# Fitting an antibody to an AlpA family phage regulatory protein

This site poses a mixed chemical problem. Arginines and lysines lie beside hydrophobic strand residues, so a binder must cover nonpolar surface without burying charges that have no partner. The target is an AlpA family phage regulatory protein from Neisseriaceae, possibly a single domain of it, and the binder is an antibody Fv.

Target sequence: MNQENLTAQEVADLLGIGRRTFLQNYATRPDFPDRIRISKKVQFWKSSEIAQWQDRHQEKRPKVEPV

Starting design: VH: QVQLPESGPRLVKPSETLSLTCSVSGEPVNIGDLSWTWIRQHPGKGLEWIGNIFHDGSTNYSPSLKTRLTISIDTSKNQFYLRLNSATAADTAVYYCARVKIIGISYLGPEPADEVWGQGTTVTVSS VL: DIVMTQSPLSLPVTPGEPASISCRSSQSLLDSYGLNLLDWYLQKPGQSPQLLIYLASNRVSGVPDRFSGSGSGTYFTLKISRVEAEDVGVYYCMQSYQTPSTFGQGTKVEIK

Numbering is sequential along each chain. Antibody residues are marked heavy or light, and unmarked residues belong to the target. Every structure and every effect on binding here comes from computation, with a score standing in for experiment. Each trial is compared with the baseline, the best design up to that point.

## Trial 1: heavy G104N and light L35K

Problem: What follows from heavy G104N in CDR-H3 with light L35K in CDR-L1?

Solution: The pair is computed to be unfavorable, and the baseline stays. Heavy G104 originally grazes T7 and Q43, while light L35 brushes I38 and V42. The variant cannot be placed reliably, so its contacts are unknown. Crowding at the glycine, or a charge beside hydrophobic residues, could be responsible.

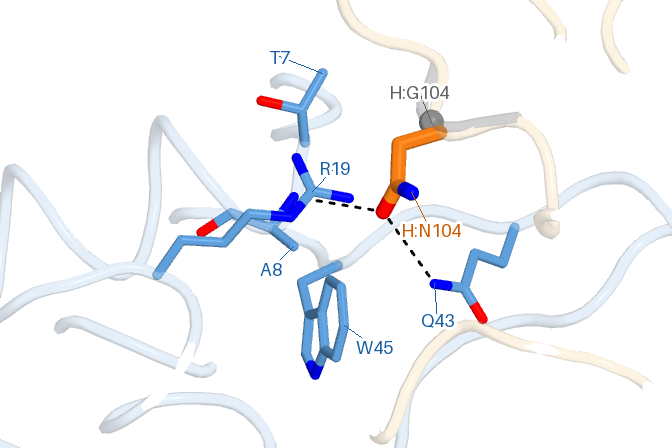
Heavy G104N near T7 and Q43, with the old side chain gray, the new one orange and target residues blue. Dashes in these pictures mark polar contacts in a single prediction; the description keeps to bonds found in a majority of the models.

## Trial 2: heavy P28E, heavy E115M and light L37D

Problem: How does the design respond to heavy P28E, heavy E115M and light L37D?

Solution: It becomes a poorer predicted binder, and the mutations are dropped. In the baseline, heavy P28 rests on R20, heavy E115 forms a salt bridge with K41, and light L37 skims I38, S39 and V42. No dependable model emerges. Methionine cannot replace the salt bridge, and aspartate may suit its largely nonpolar neighbors poorly.

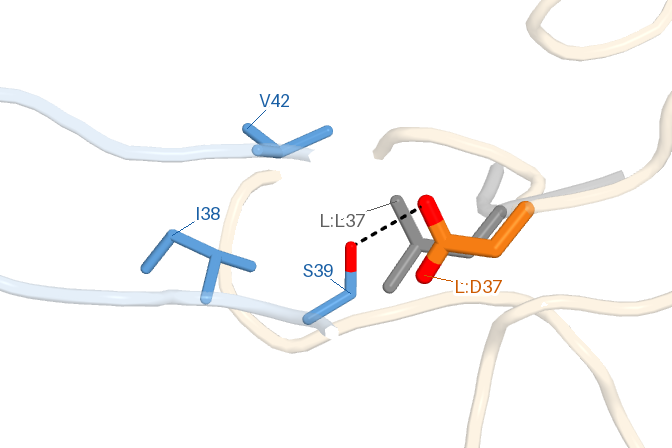
Light L37D with I38, S39 and V42.

## Trial 3: heavy I31Y, I102T and S106H

Problem: What comes of heavy I31Y in CDR-H1 plus heavy I102T and S106H in CDR-H3?

Solution: By the score, this variant is inferior and is set aside. Heavy I31 ordinarily lies against R20, heavy I102 covers K41, V42 and Q43, and heavy S106 hydrogen bonds to E10. The new arrangement is uncertain. Threonine offers less hydrophobic surface than isoleucine, but either ring might also fit badly.

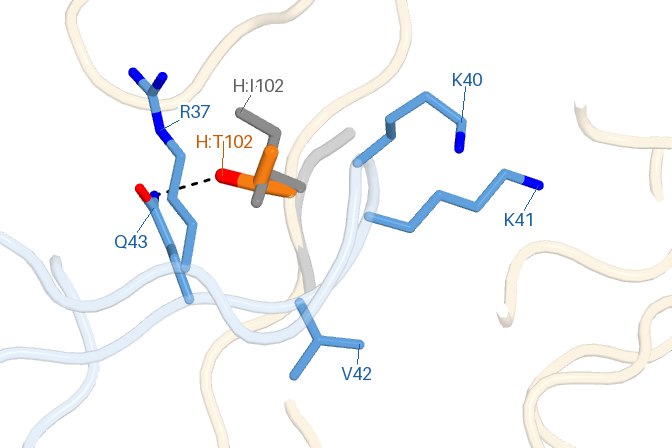
Heavy I102T with K41, V42 and Q43.

## Trial 4: heavy S35Q, heavy E111G and light L37M

Problem: What is the effect of combining heavy S35Q, heavy E111G and light L37M?

Solution: The result is a poorer predicted binder, so none is kept. Heavy S35 starts at the fringe of K40, heavy E111 against T7, and light L37 loosely beside I38, S39 and V42. Glycine removes the side chain meeting T7 and may loosen CDR-H3, though without a trustworthy structure the cause stays open.

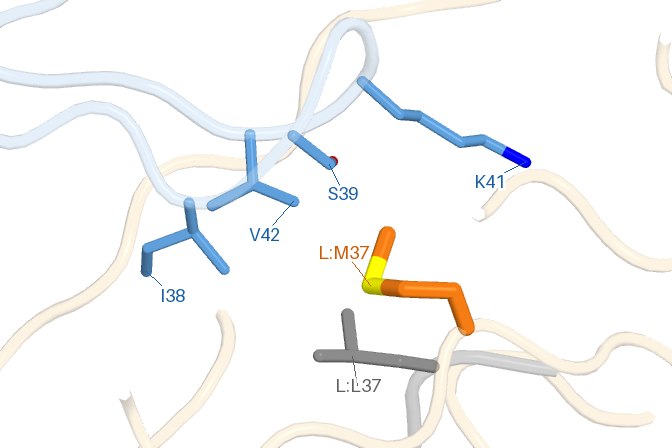
Light L37M with I38, S39 and V42.

## Trial 5: heavy G104T

Problem: How does heavy G104T fare on its own?

Solution: It is computed to be unfavorable, and glycine stays. The original residue hardly meets T7 and Q43, and the variant has no convincing placement. Its neighbors, heavy I103 and I105, hydrogen bond backbone to backbone with the target around Q43. Glycine may supply the space or backbone angles this pairing needs, which would also fit trial 1.

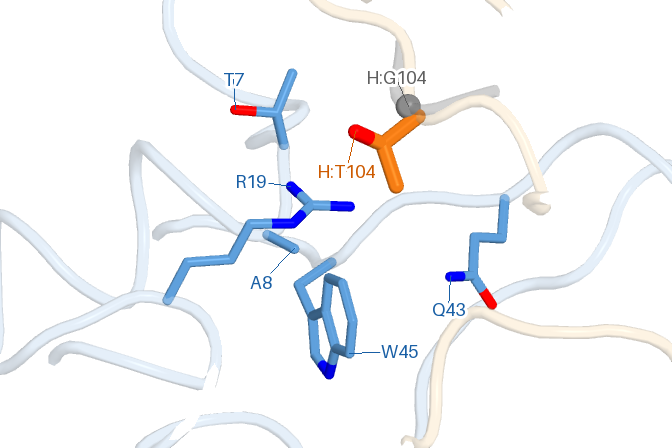
Heavy G104T with T7, A8 and Q43.

## Trial 6: heavy F54Y and Y107K

Problem: What happens with heavy F54Y in CDR-H2 and heavy Y107K in CDR-H3?

Solution: Together they give a better predicted binder, which becomes the baseline. Heavy Y54 keeps the phenylalanine's contact with R37 but loses K40. Heavy K107 only grazes N2 and Q3, where tyrosine lay against E4 and paired with the N5 backbone. Heavy I105 also leaves F44. These losses do not explain the gain, although lysine may benefit from the acidic E4 nearby.

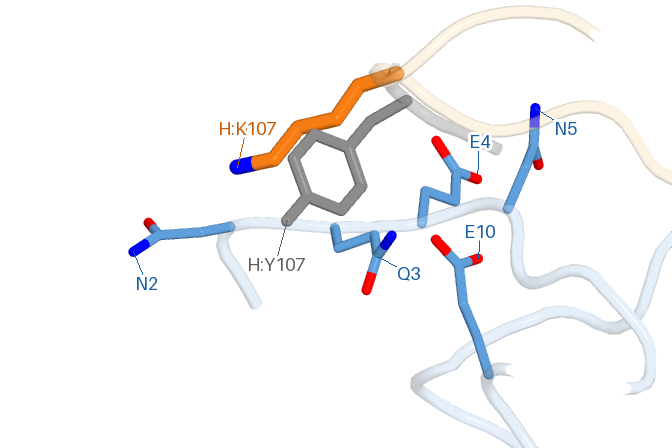
Heavy Y107K with N2, Q3, E4 and N5.

## Trial 7: heavy D33F and I105V

Problem: Where do heavy D33F in CDR-H1 and heavy I105V in CDR-H3 leave the design?

Solution: They leave it far inferior by the score, and both are discarded. Baseline heavy D33 forms a salt bridge with R19 and touches L23, while heavy I105 leans on V42. The variant's position on the target is unresolved. Phenylalanine cannot balance the arginine's charge and valine has less reach, so either could contribute.

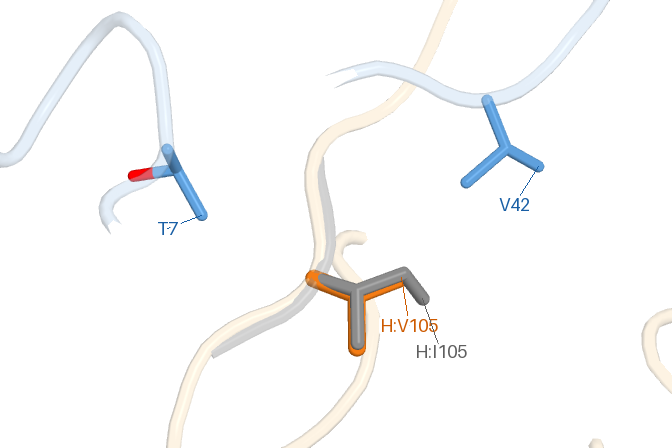
Heavy I105V with T7 and V42.

## Trial 8: light S101M

Problem: What does light S101M do in CDR-L3?

Solution: Predicted binding is about unchanged, and serine is retained. Methionine exchanges a hydrogen bond to K40 for packing along K40 and K41. Heavy W49 and light T99 lose their K40 contacts, while heavy N30 gains a hydrogen bond to Q24. Lysine has a greasy stem as well as a charged tip, and the gains and losses appear to cancel.

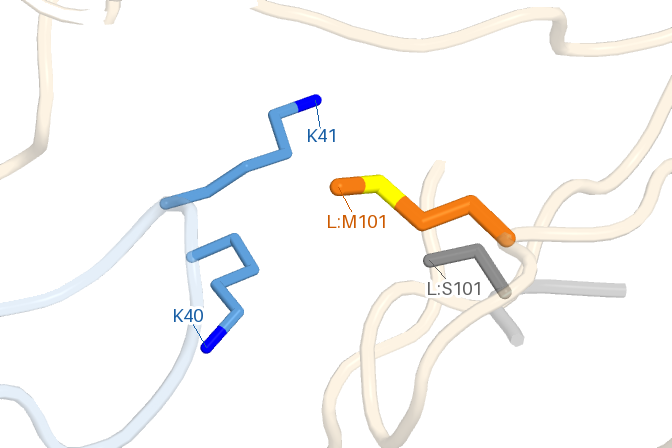
Light S101M with K40 and K41.

## Trial 9: heavy I105M and light S101T

Problem: How does heavy I105M with light S101T compare?

Solution: The combination is computed to be unfavorable and is not adopted. Heavy M105 still meets V42 and adds backbone pairing with Q43, and light T101 preserves the hydrogen bond to K40. Light L35 gains packing against V42, but heavy S106 loses its bond to E10. That loss may matter, though the contacts offer no clear explanation.

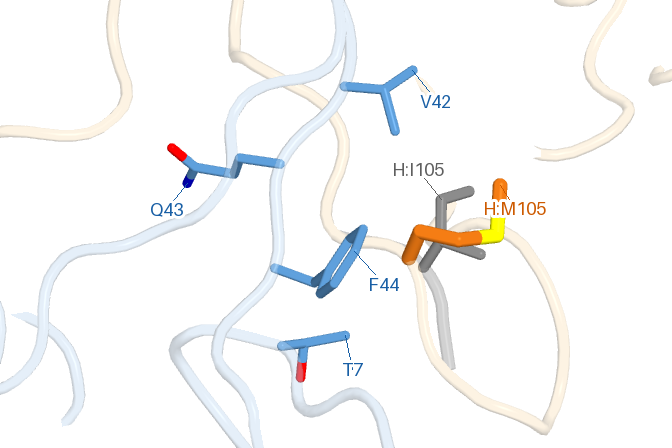
Heavy I105M with V42, Q43 and F44.

## Trial 10: heavy Y54F, H55Y and L108N

Problem: What results from heavy Y54F and H55Y in CDR-H2 with heavy L108N in CDR-H3?

Solution: This design is superior by the score, and all three carry forward. Restored heavy F54 touches K40 as well as R37. Heavy Y55 lies against R35 and hydrogen bonds to it, where histidine only skimmed T28, R35 and R37. Heavy N108 turns leucine's faint contact with E10 into a hydrogen bond, and the heavy G32 backbone gains one to Q24. A ring suits arginine and an amide suits glutamate, but their shares cannot be separated.

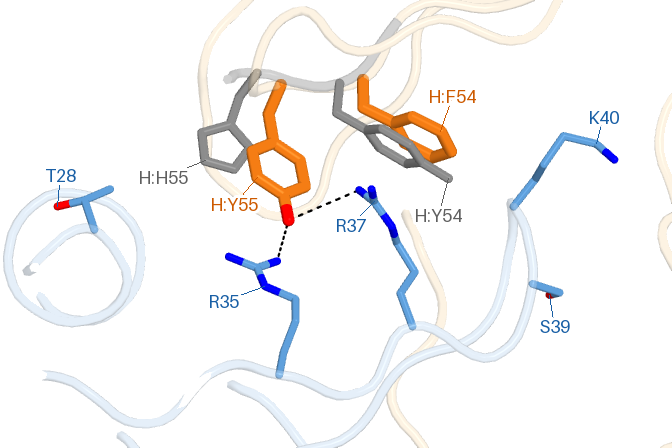
Heavy Y54F and H55Y with R35, R37 and K40.

## Trial 11: heavy F54Y, Y55R and I103Y

Problem: How do heavy F54Y, Y55R and I103Y affect the design?

Solution: They make a much poorer predicted binder, and the baseline holds. Heavy Y54 again loses K40, and heavy R55 abandons R35 for the L23 backbone. Heavy Y103 keeps its backbone pairing and adds packing on K41 and V42. Light L35 and L37 gain I38, while heavy G32 loses Q24 and light S96 loses K41. Adding arginine near R35 and R37 is a plausible liability, especially as heavy Y54 was part of an earlier improvement.

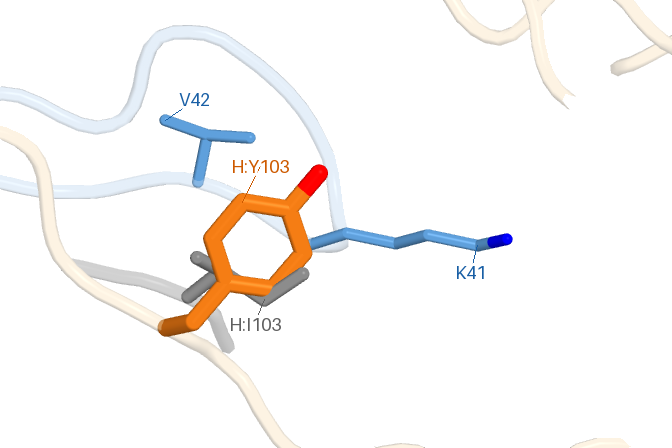
Heavy I103Y with K41 and V42.

## Trial 12: heavy Y55S, heavy E111D and light S101W

Problem: What is the outcome of heavy Y55S, heavy E111D and light S101W?

Solution: The set is computed to be strongly unfavorable and is rejected. Heavy S55 gives up R35 and finds no lasting contact. The shorter heavy D111 loses glutamate's salt bridge with R19 and scarcely reaches T7. Light W101 trades its K40 hydrogen bond for packing on K40 and K41. Heavy I102 gains R37, but heavy W49 loses K40 and heavy G32 loses Q24. Releasing two arginines may be costly, as may tryptophan's bulk.

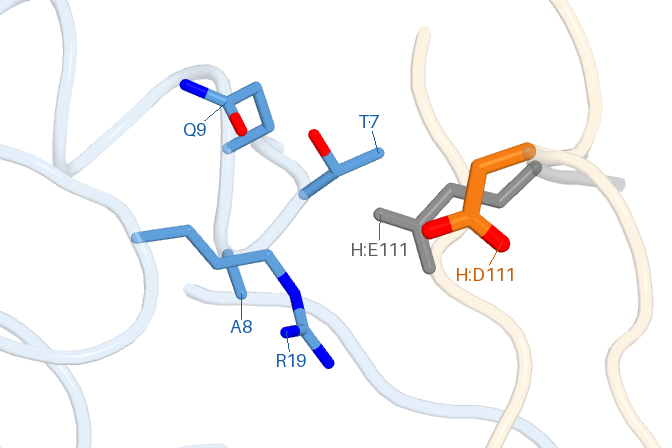
Heavy E111D with T7 and R19.

## Trial 13: heavy V100T

Problem: What does heavy V100T in CDR-H3 change?

Solution: By the score it is roughly neutral, so valine remains. Valine rests against K41, whereas the similarly shaped but more polar threonine makes no persistent target contact. This bit of packing seems to contribute little.

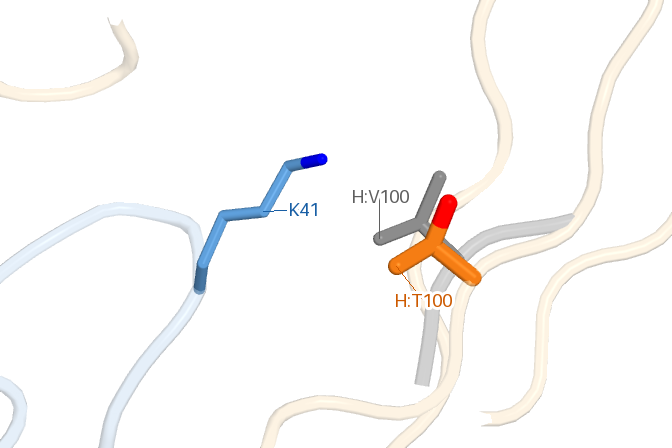
Heavy V100T with K41.

## Trial 14: heavy N60F

Problem: How does heavy N60F in CDR-H2 turn out?

Solution: The variant is a far poorer predicted binder, and asparagine stays. Asparagine fits against K40, but phenylalanine only brushes it, and the heavy G32 backbone bond to Q24 disappears. The large ring may fit poorly here and shift the wider interface.

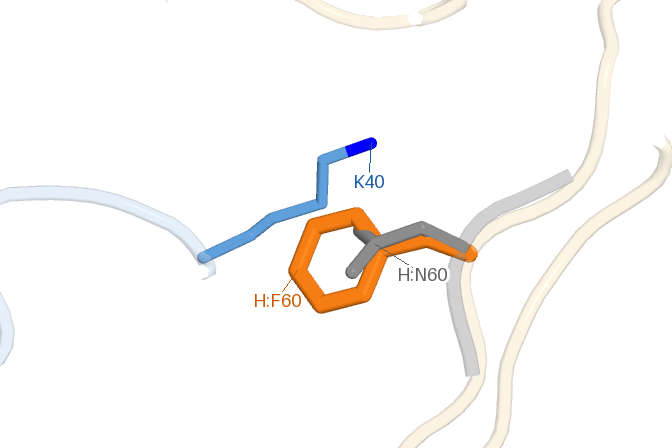
Heavy N60F with K40.

## Trial 15: heavy I102V and S106G

Problem: What follows from heavy I102V and S106G, both in CDR-H3?

Solution: The pair is inferior by the score and is left behind. Heavy V102 keeps V42 and Q43 but loses K41, as does heavy V100. Heavy G106 lacks serine's hydrogen bond to E10, and heavy N108 loses its own. Heavy K107 moves from a salt bridge with E4 to contacts with L6 and E10. The smaller residues seem to let the loop settle less favorably.

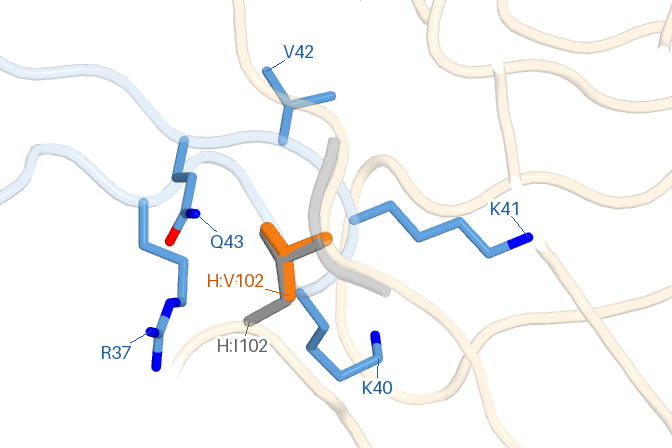
Heavy I102V with K41, V42 and Q43.

## Trial 16: light S96D

Problem: What is the effect of light S96D in CDR-L3?

Solution: It is computed to be favorable and becomes the baseline. Serine simply rests against K41. Aspartate forms a salt bridge with K40, hydrogen bonds to S39 and the backbone of K40 and K41, and packs against both lysines. Light L35 and L37 also close on I38, and heavy I102 gains a backbone bond to Q43. A short carboxylate probably suits this loop because it can both balance charge and accept backbone hydrogen bonds.

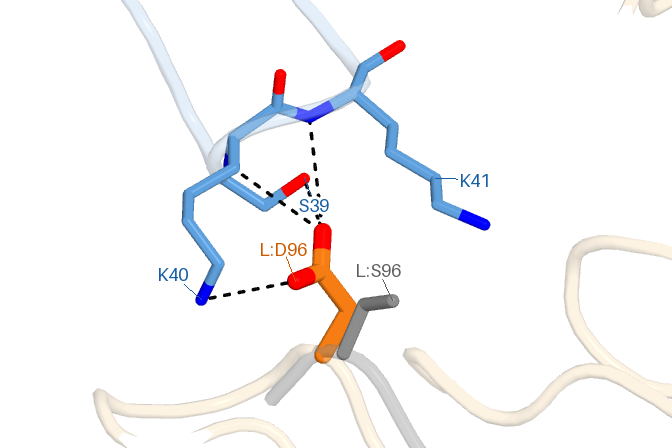
Light S96D with S39, K40 and K41.

## The resulting design

The best design comes from trial 16 and carries heavy H55Y, Y107K and L108N with light S96D. It is a far better predicted binder than the start, and its interface is modelled with confidence.

Final design: VH: QVQLPESGPRLVKPSETLSLTCSVSGEPVNIGDLSWTWIRQHPGKGLEWIGNIFYDGSTNYSPSLKTRLTISIDTSKNQFYLRLNSATAADTAVYYCARVKIIGISKNGPEPADEVWGQGTTVTVSS VL: DIVMTQSPLSLPVTPGEPASISCRSSQSLLDSYGLNLLDWYLQKPGQSPQLLIYLASNRVSGVPDRFSGSGSGTYFTLKISRVEAEDVGVYYCMQDYQTPSTFGQGTKVEIK

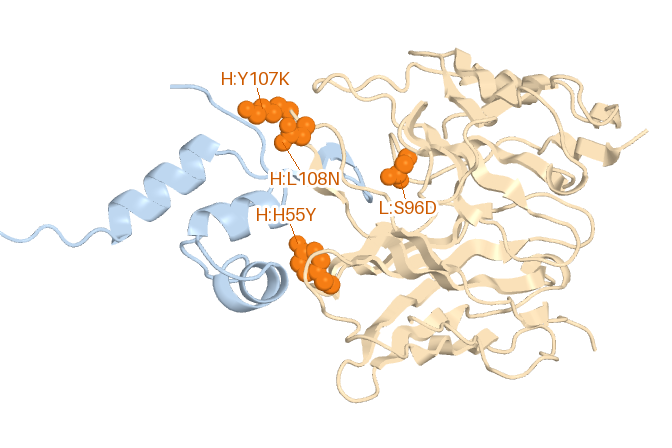
The whole final complex, with the target pale blue, the binder pale orange and side chains that differ from the start as orange spheres.

## What this target wants from a binder

The predictions favor well-placed acids around the target's positive charges: light D96 at K40, light D39 and heavy E115 at K41, heavy D33 and E111 at R19, and heavy D56 at R37. Of these, only light D96 is tested alone. Aromatic heavy F54 and Y55 cover R35 and R37 in the final model.

Along the strand near V42, they favor hydrophobic heavy I102, I103 and I105, with backbone pairing to K41 and Q43 and glycine at heavy 104. Light Y33, L35 and L37 cover I38. The acidic patch takes heavy K107 at E4 and the hydrogen bond donors heavy S106 and N108 at E10, though these are tested only in combinations.

Heavy V100T and light S101M are tolerated without predicted gain. The clearest things to avoid are threonine at heavy 104 and phenylalanine at heavy 60. With less certainty, the predictions also disfavor removing the partners of R19, shrinking heavy I102, and replacing heavy Y55 with a small or positively charged residue.